Designing a minibinder around a loop tryptophan

A tryptophan sits on a loop of the PH-interacting protein-like target from Percomorphaceae, just past a short strand of arginine, leucine and aspartate. A nearby helix and the loop after it complete the site for a 64-residue minibinder. All structures and binding effects here come from computation, and none from the laboratory.

Target sequence: MASDSTHIAQLTSELYFLIARFLEAGPCQKAAETLIREVEEKELLPIRLDWTGQEHPGTYENLVKLYRHISPDHLLQVCSRVCPLLESEVPASVPGLSSLLGAGRQNLLRSSKSEHM

Starting binder: SFNSKWLILEYFDEIKGEWLTFIVPNTKEELKEIFREYRNGFYLIKDEKGNQVATLLPEELKKV

Computed backbone of the complex, before any changes:
Amino acid sequence: MASDSTHIAQLTSELYFLIARFLEAGPCQKAAETLIREVEEKELLPIRLDWTGQEHPGTYENLVKLYRHISPDHLLQVCSRVCPLLESEVPASVPGLSSLLGAGRQNLLRSSKSEHM
Amino acid sequence: SFNSKWLILEYFDEIKGEWLTFIVPNTKEELKEIFREYRNGFYLIKDEKGNQVATLLPEELKKV
Repeated sequence: MASDSTHIAQLTSELYFLIARFLEAGPCQKAAETLIREVEEKELLPIRLDWTGQEHPGTYENLVKLYRHISPDHLLQVCSRVCPLLESEVPASVPGLSSLLGAGRQNLLRSSKSEHM
Repeated sequence: SFNSKWLILEYFDEIKGEWLTFIVPNTKEELKEIFREYRNGFYLIKDEKGNQVATLLPEELKKV
């Protein structure tokens, strides 16, 4: 229970970082700047431990530096790997068409069929 | 974890654009020896299993 909550909190902070990274590399520069400022103000980015074991709030600039091996579109790559897993749970009605929005369409089609019964 | 007998230090030299790796005993004396000699960047600090347990930023390195 506590470890699950801690894991979700860690993933959430990492997600904010990946979202900021994705926006900064894209066309929505004003949104990226605003998000980076806000996540730093609200301390939503991953916490950093220094060599003495002291915790520090993460800053976007330092996290980009420390995680330079992660590409700016990493979140997109994660999403593209997720699509096949979602399709395996609910087969697509149109084979070979992968979509994050399509997964929701599969569920809507099931709801529509149930309502027509 | 910080309880490891040995630590792996991955140092990125921001001037040369290169990584260096050190395996040192987990003591403050041994850590400080490296930090005092390699001061143009930052460190990733990993335990014996390769798990990252800490970092050292350039501004923190200046205080060492």

The binder's fourth strand pairs with the target's backbone at Leu49 and Trp51, while its first helix rests against the Trp51 side chain. Its third strand covers the target's Lys65 and Leu66. Every change is made in the binder, and each variant is compared with the parent sequence, meaning the best design so far.

Variant 1. L31M in the first helix and L56A in the fourth strand replace two leucines that lie against the target's Trp51. Predicted affinity is higher, and this becomes the parent sequence. Ala56 still meets the ring and Met31 only grazes it, while the binder's Lys28 now reaches Trp51 and its Trp19 reaches the target's Arg68. Less crowding may let the tryptophan settle, though neither change can be credited alone.

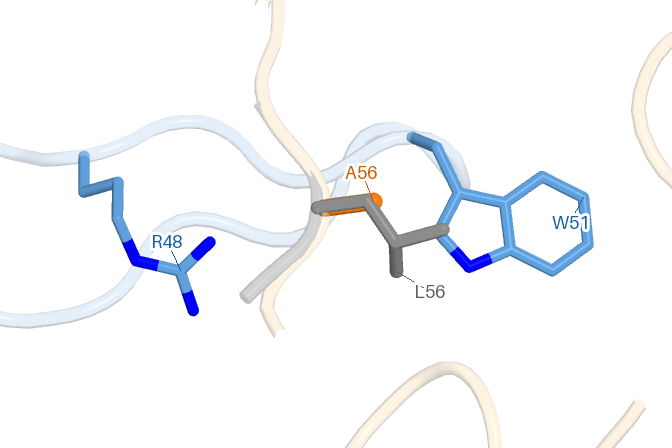
L56A near Arg48 and Trp51, with the old side chain gray, the new one orange and target residues blue. The close-ups each come from a single predicted structure, whose polar contacts are dashed; the discussion ignores those that don't recur across predictions.

Variant 2. L57K alters a loop leucine that rests on the target's Arg48 and Asn62, and E60M removes a second-helix glutamate that forms a salt bridge with Arg48, close to the target's Asp50. The pair is predicted to destabilize the complex severely, and no reliable pose emerges. Putting a positive charge beside Arg48 while removing its negative partner is a plausible cause.

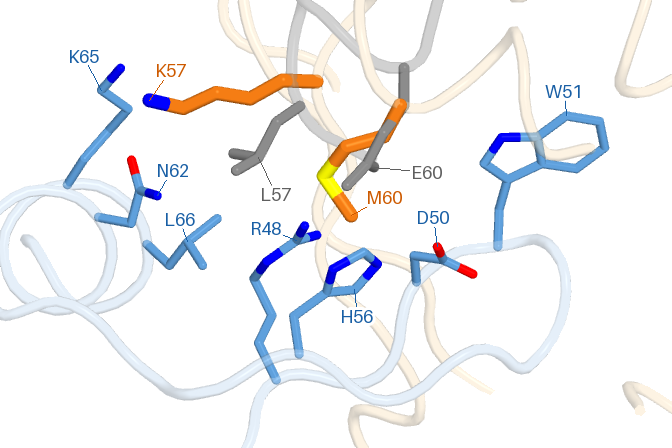
E60M and L57K laid onto the parent's pose, near the target's Arg48, Asp50 and Asn62.

Variant 3. L44R replaces a third-strand leucine lying on the target's Leu66, and L57P replaces the leucine against its Arg48 and Asn62. The variant comes out far behind in the prediction, with no dependable placement. Arginine brings charge to a hydrophobic contact and proline constrains the loop, so either could be responsible.

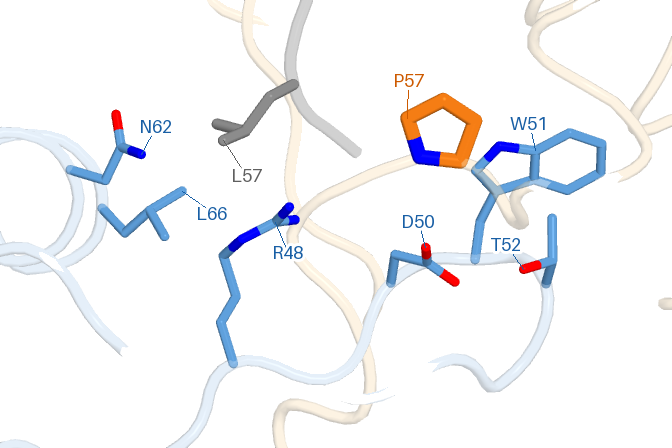
L57P laid onto the parent's pose, near the target's Arg48, Asn62 and Leu66.

Variant 4. K32Q changes a helix residue touching the target's Trp51, F42L a strand residue covering its Lys65 and Leu66, and A54V one that skims its Leu49, Asp50 and Trp51. This combination underperforms in silico. Gln32 and Leu42 keep those partners and Val54 presses on Leu49 and Trp51, but the binder's Ile45 loses Trp51. Extra bulk at 54 may displace the tryptophan, although the changes are not separated.

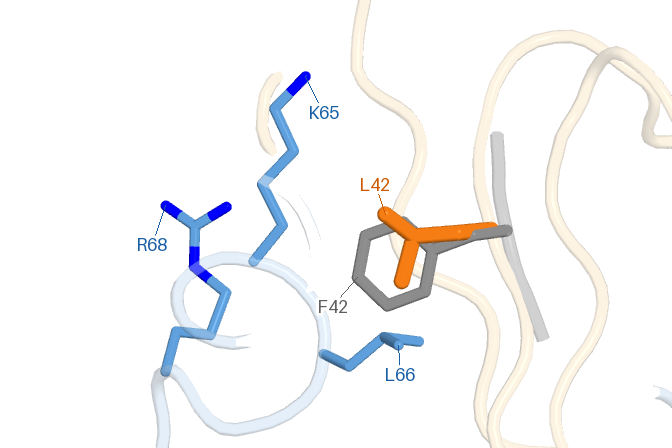
F42L beside the target's Lys65, Leu66 and Arg68.

Variant 5. M31K replaces the methionine grazing the target's Trp51, while E10D and L61I alter first-strand and second-helix residues with no lasting target contact. Predicted affinity is much lower, and the binder has no convincing pose. Lysine may be poorly suited to the hydrophobic surroundings of position 31, or the other changes may disturb the binder's fold.

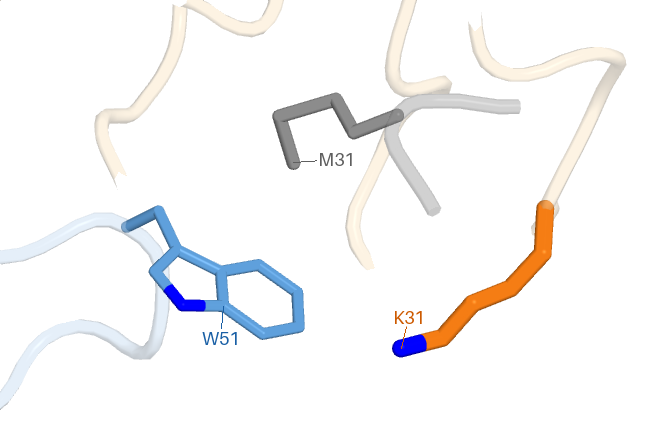
M31K laid onto the parent's pose, beside the target's Trp51.

Variant 6. L44Y, V53L and V64W enlarge three residues that, respectively, rest on the target's Leu66, brush its Leu49 and lie against its Trp51. The variant is predicted to bind far worse. All three keep their partners, and Tyr44 adds a hydrogen bond to the Leu66 backbone. The binder's Glu14 gains a salt bridge to the target's Arg68 as its Trp19 loses that residue, and Ala54 meets the target's Asp50. These contacts do not explain so large a drop.

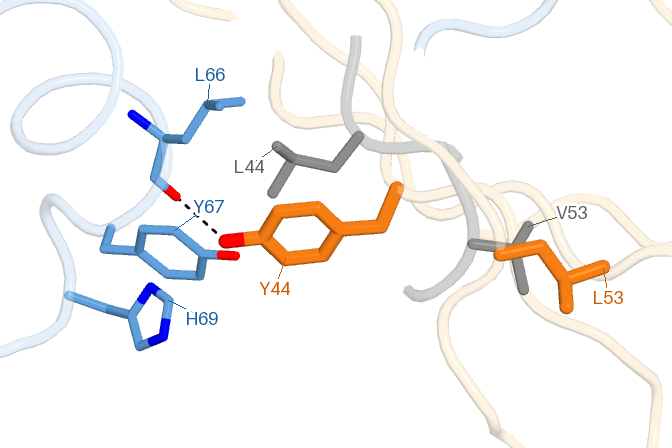
L44Y and V53L near the target's Leu66, Tyr67 and His69.

Variant 7. A54P alone changes the fourth-strand alanine that lightly touches the target's Leu49, Asp50 and Trp51. It underperforms badly in silico, leaving no trustworthy pose. Proline lacks an amide hydrogen and restricts the backbone, so it probably distorts the strand right beside the pairing with the target.

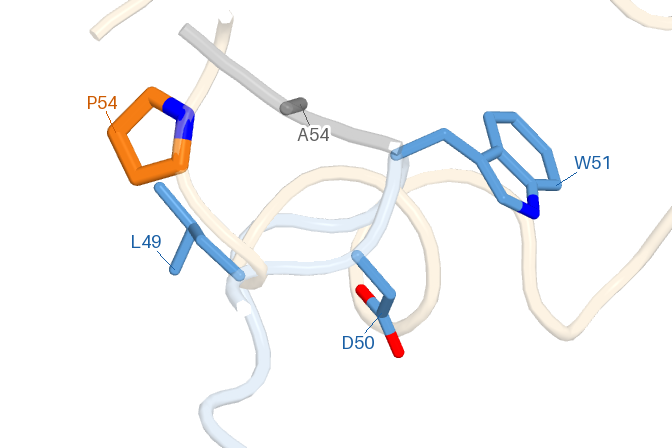
A54P laid onto the parent's pose, beside the target's Leu49, Asp50 and Trp51.

Variant 8. A56V enlarges the strand alanine that meets the target's Trp51. Predicted affinity is essentially unchanged, and the parent sequence stays. Val56 keeps that contact, the binder's Phe42 reaches the target's Arg68, and its Thr55 adds a backbone hydrogen bond to the target's Arg48. Position 56 seems to accept either small hydrophobic residue.

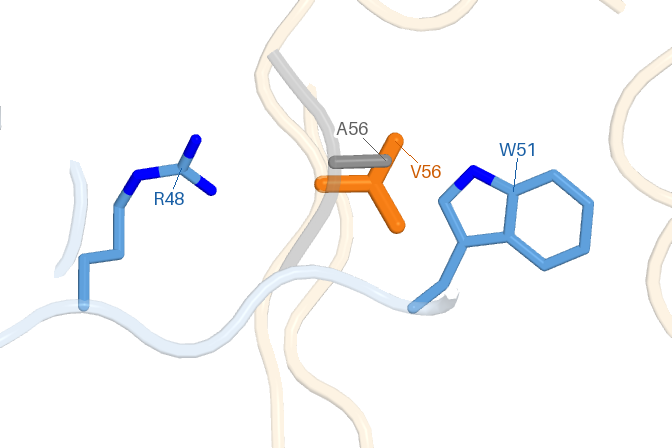
A56V near the target's Arg48 and Trp51.

Variant 9. E14S removes a loop glutamate paired with the target's Lys65, L44E replaces the leucine on its Leu66, and V53A trims a residue brushing its Leu49. The variant comes out behind in the prediction. Ser14 has no stable contact, Glu44 hardly reaches Leu66, and Ala53 still skims Leu49. The binder's Ala54 now rests on Leu49, but its Thr55 stops lying against the target's Arg48. Losing a salt bridge and a hydrophobic contact together probably accounts for the decline.

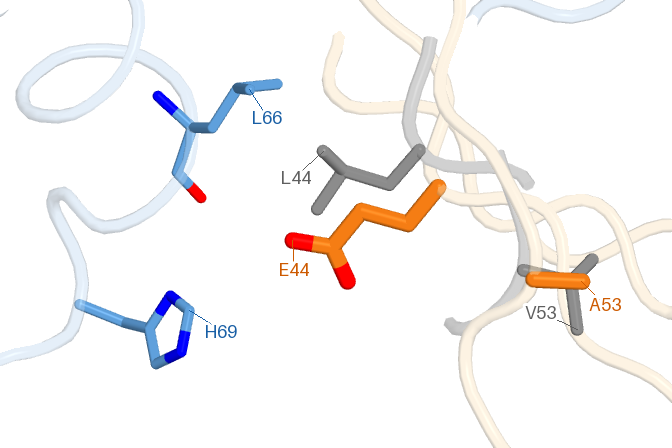
L44E and V53A near the target's Leu66 and His69.

Variant 10. T55S removes a methyl group from the center of the strand pairing, where the threonine hydrogen bonds to the target's Arg48, Leu49 and Trp51 and rests on Arg48 and Leu66. The change is predicted to stabilize the complex and is carried forward. Ser55 keeps the Arg48 hydrogen bond, the backbone pairing and the Leu66 contact, while giving up the packing against Arg48 and an additional bond to the Leu49 backbone. With fewer contacts, the gain may reflect an easier fit in a tight space.

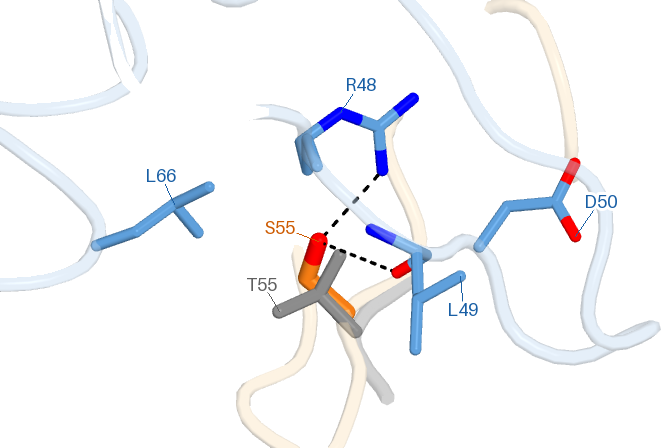
T55S among the target's Arg48, Leu49, Asp50 and Leu66.

Variant 11. K28Q changes a helix lysine against the target's Trp51, F42Y the ring over its Lys65 and Leu66, and A54W the alanine now resting on its Leu49. Predicted affinity is lower. Gln28 and Tyr42 keep their partners, with Tyr42 also hydrogen bonding to the Lys65 backbone. Trp54 spreads across Leu49, Asp50 and Trp51, and the binder's Ile45 loses Trp51, making bulk at 54 a suspect.

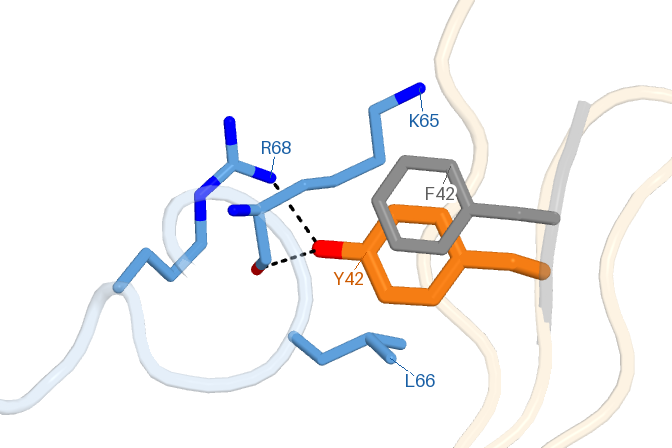
F42Y beside the target's Lys65, Leu66 and Arg68.

Variant 12. A54W by itself replaces the alanine on the target's Leu49. The variant is predicted to bind worse. Trp54 again covers Leu49, Asp50 and Trp51, so the larger contact surface brings no benefit. A big ring probably interferes with the close approach of the two strands.

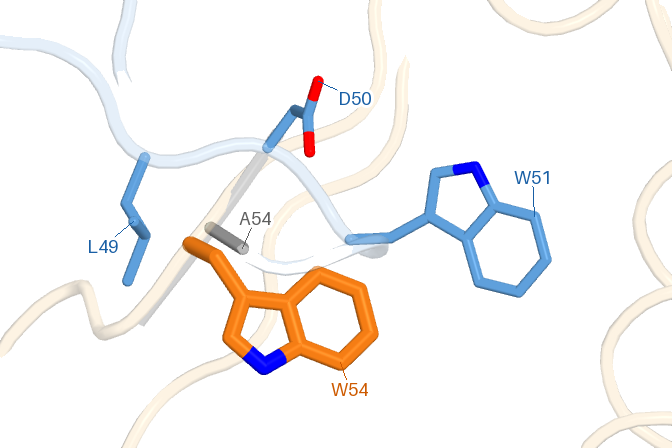
A54W against the target's Leu49, Asp50 and Trp51.

Variant 13. E37K reverses a first-helix charge with no steady target partner, and S55T restores threonine at the position bonded to the target's Arg48, Leu49 and Trp51. The pair underperforms in silico. Lys37 stays out of contact, Thr55 recovers its earlier interactions, and the binder's Phe42 reaches the target's Arg68. This agrees with a preference for serine at 55, though the charge reversal could contribute.

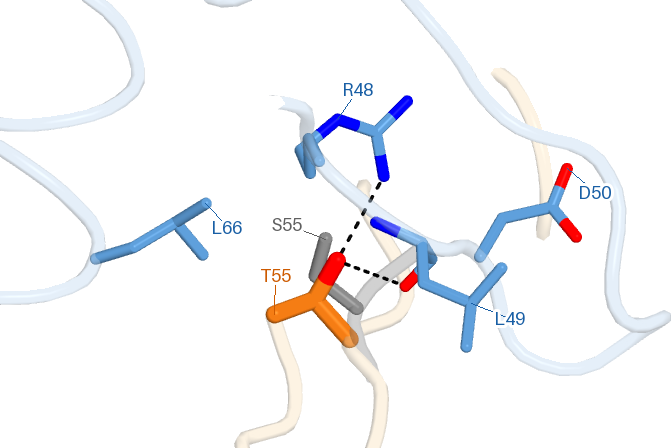
S55T among the target's Arg48, Leu49, Asp50 and Leu66.

Variant 14. K28Q and A54W replace the lysine on the target's Trp51 and the alanine on its Leu49. Together they are predicted to destabilize the complex. Gln28 stays on Trp51, and Trp54 lies over Leu49, Asp50 and Trp51. Since A54W loses ground alone, it is the likelier cause.

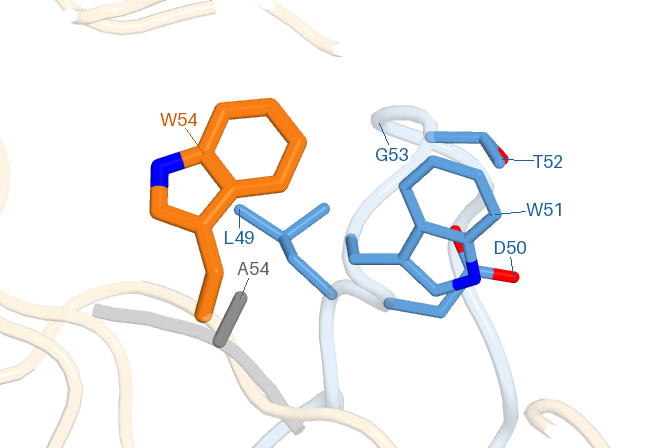
A54W near the target's Leu49, Asp50, Trp51 and Thr52.

Variant 15. F12W enlarges a first-strand ring that just brushes the target's Arg68, and K28Q again replaces the lysine on its Trp51. The prediction is about level with the parent sequence, which is retained. Trp12 still only grazes Arg68, and Gln28 keeps Trp51. Position 28 apparently needs no positive charge to make that contact.

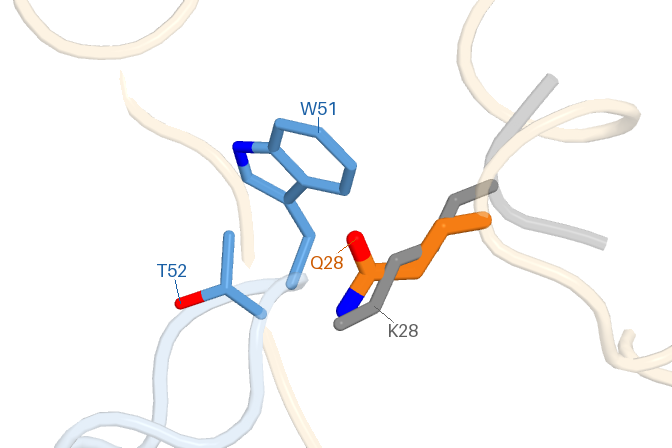
K28Q beside the target's Trp51 and Thr52.

Variant 16. F2L alters a loop residue skimming the target's Asp50 and Trp51, F42Y the ring on its Lys65 and Leu66, and S55P the serine bonded to its Arg48, Leu49 and Trp51. Predicted affinity is far lower, with no credible pose. Proline is the leading suspect, since it removes both the hydroxyl and the amide hydrogen used in strand pairing.

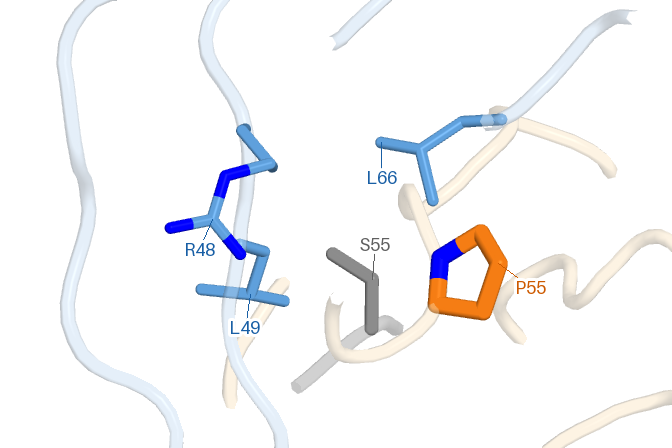
S55P laid onto the parent's pose, near the target's Arg48, Leu49 and Leu66.

Variant 17. F12W and F42Y change the rings brushing the target's Arg68 and covering its Lys65 and Leu66. Q52V replaces a loop glutamine that hydrogen bonds to the Leu66 backbone and rests on the target's Tyr67. The variant comes out ahead in the prediction and becomes the parent sequence. Trp12 now lies against Arg68, Tyr42 keeps its partners, and Val52 only grazes Tyr67. The binder's Leu44 gains Tyr67 and its Ser55 settles against the target's Arg48, while its Ala56 loses Trp51. Repacking around Tyr67 and Arg68 may be the benefit, but no single change is isolated.

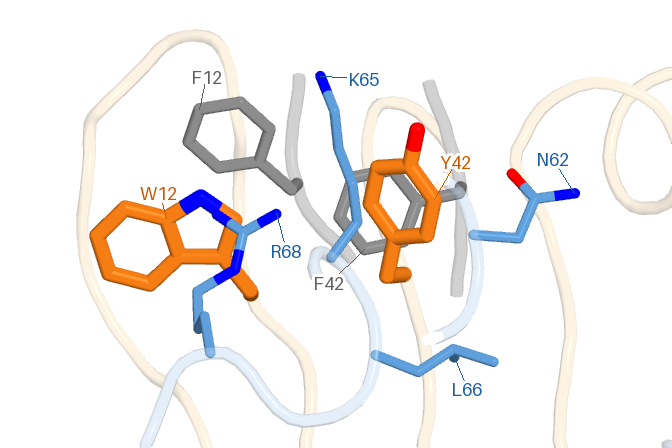
F42Y and F12W near the target's Lys65, Leu66 and Arg68.

Variant 18. F2Y adds a hydroxyl to the loop phenylalanine, which now brushes the target's Leu49. It performs about the same in silico and is not kept. Tyr2 touches the target's Trp51 only lightly, suggesting a peripheral position.

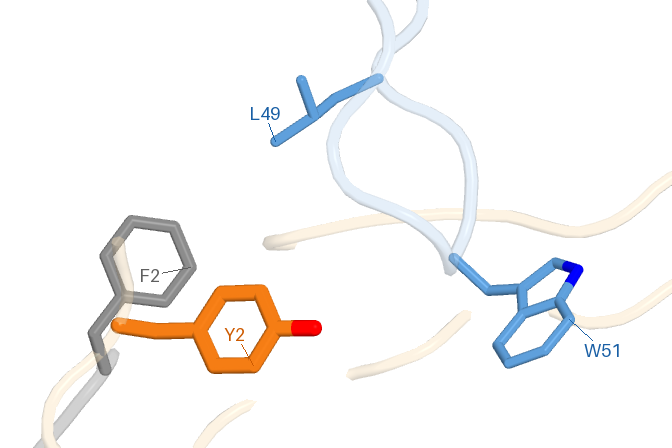
F2Y near the target's Leu49 and Trp51.

The best design is variant 17, carrying F12W, L31M, F42Y, Q52V, T55S and L56A. It is predicted to bind far better than the starting binder, with a confidently modelled interface.

Final binder: SFNSKWLILEYWDEIKGEWLTFIVPNTKEEMKEIFREYRNGYYLIKDEKGNVVASALPEELKKV

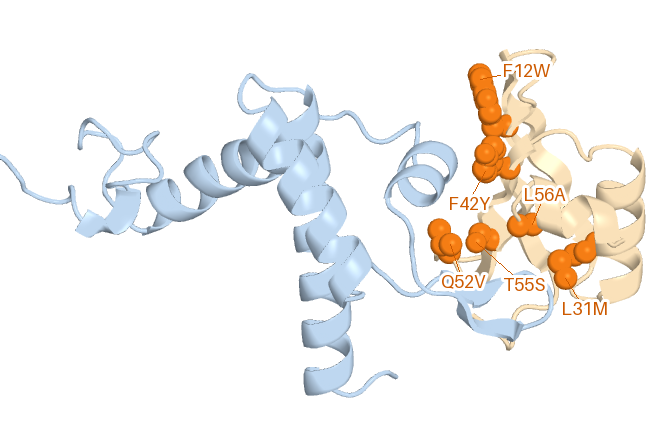
The whole final complex, with the target pale blue, the binder pale orange and side chains that differ from the start as orange spheres.

For this target, the predictions favor an intact strand pairing with Leu49 and Trp51, made by a serine at binder position 55 that also hydrogen bonds to Arg48. Next to it, alanine suits position 54, and alanine or valine suits 56. The target's Trp51 is best left cradled by the binder's hydrophobic Phe35, Ile45 and Val64 and the long side chains of Lys28 and Lys32.

The favored design also covers the target's Leu66 with an aromatic ring at 42 and leucines at 44 and 57. Each target arginine gets an acidic partner, Glu60 for Arg48 and Glu14 for Arg68, with the binder's Trp12 and Trp19 also lying against Arg68. The clearest things to avoid are proline or bulk at 54. Proline at 55 or 57, charge at 31, 44 or 57, and loss of Glu60 also accompany lower predicted affinity, though only in combination with other changes.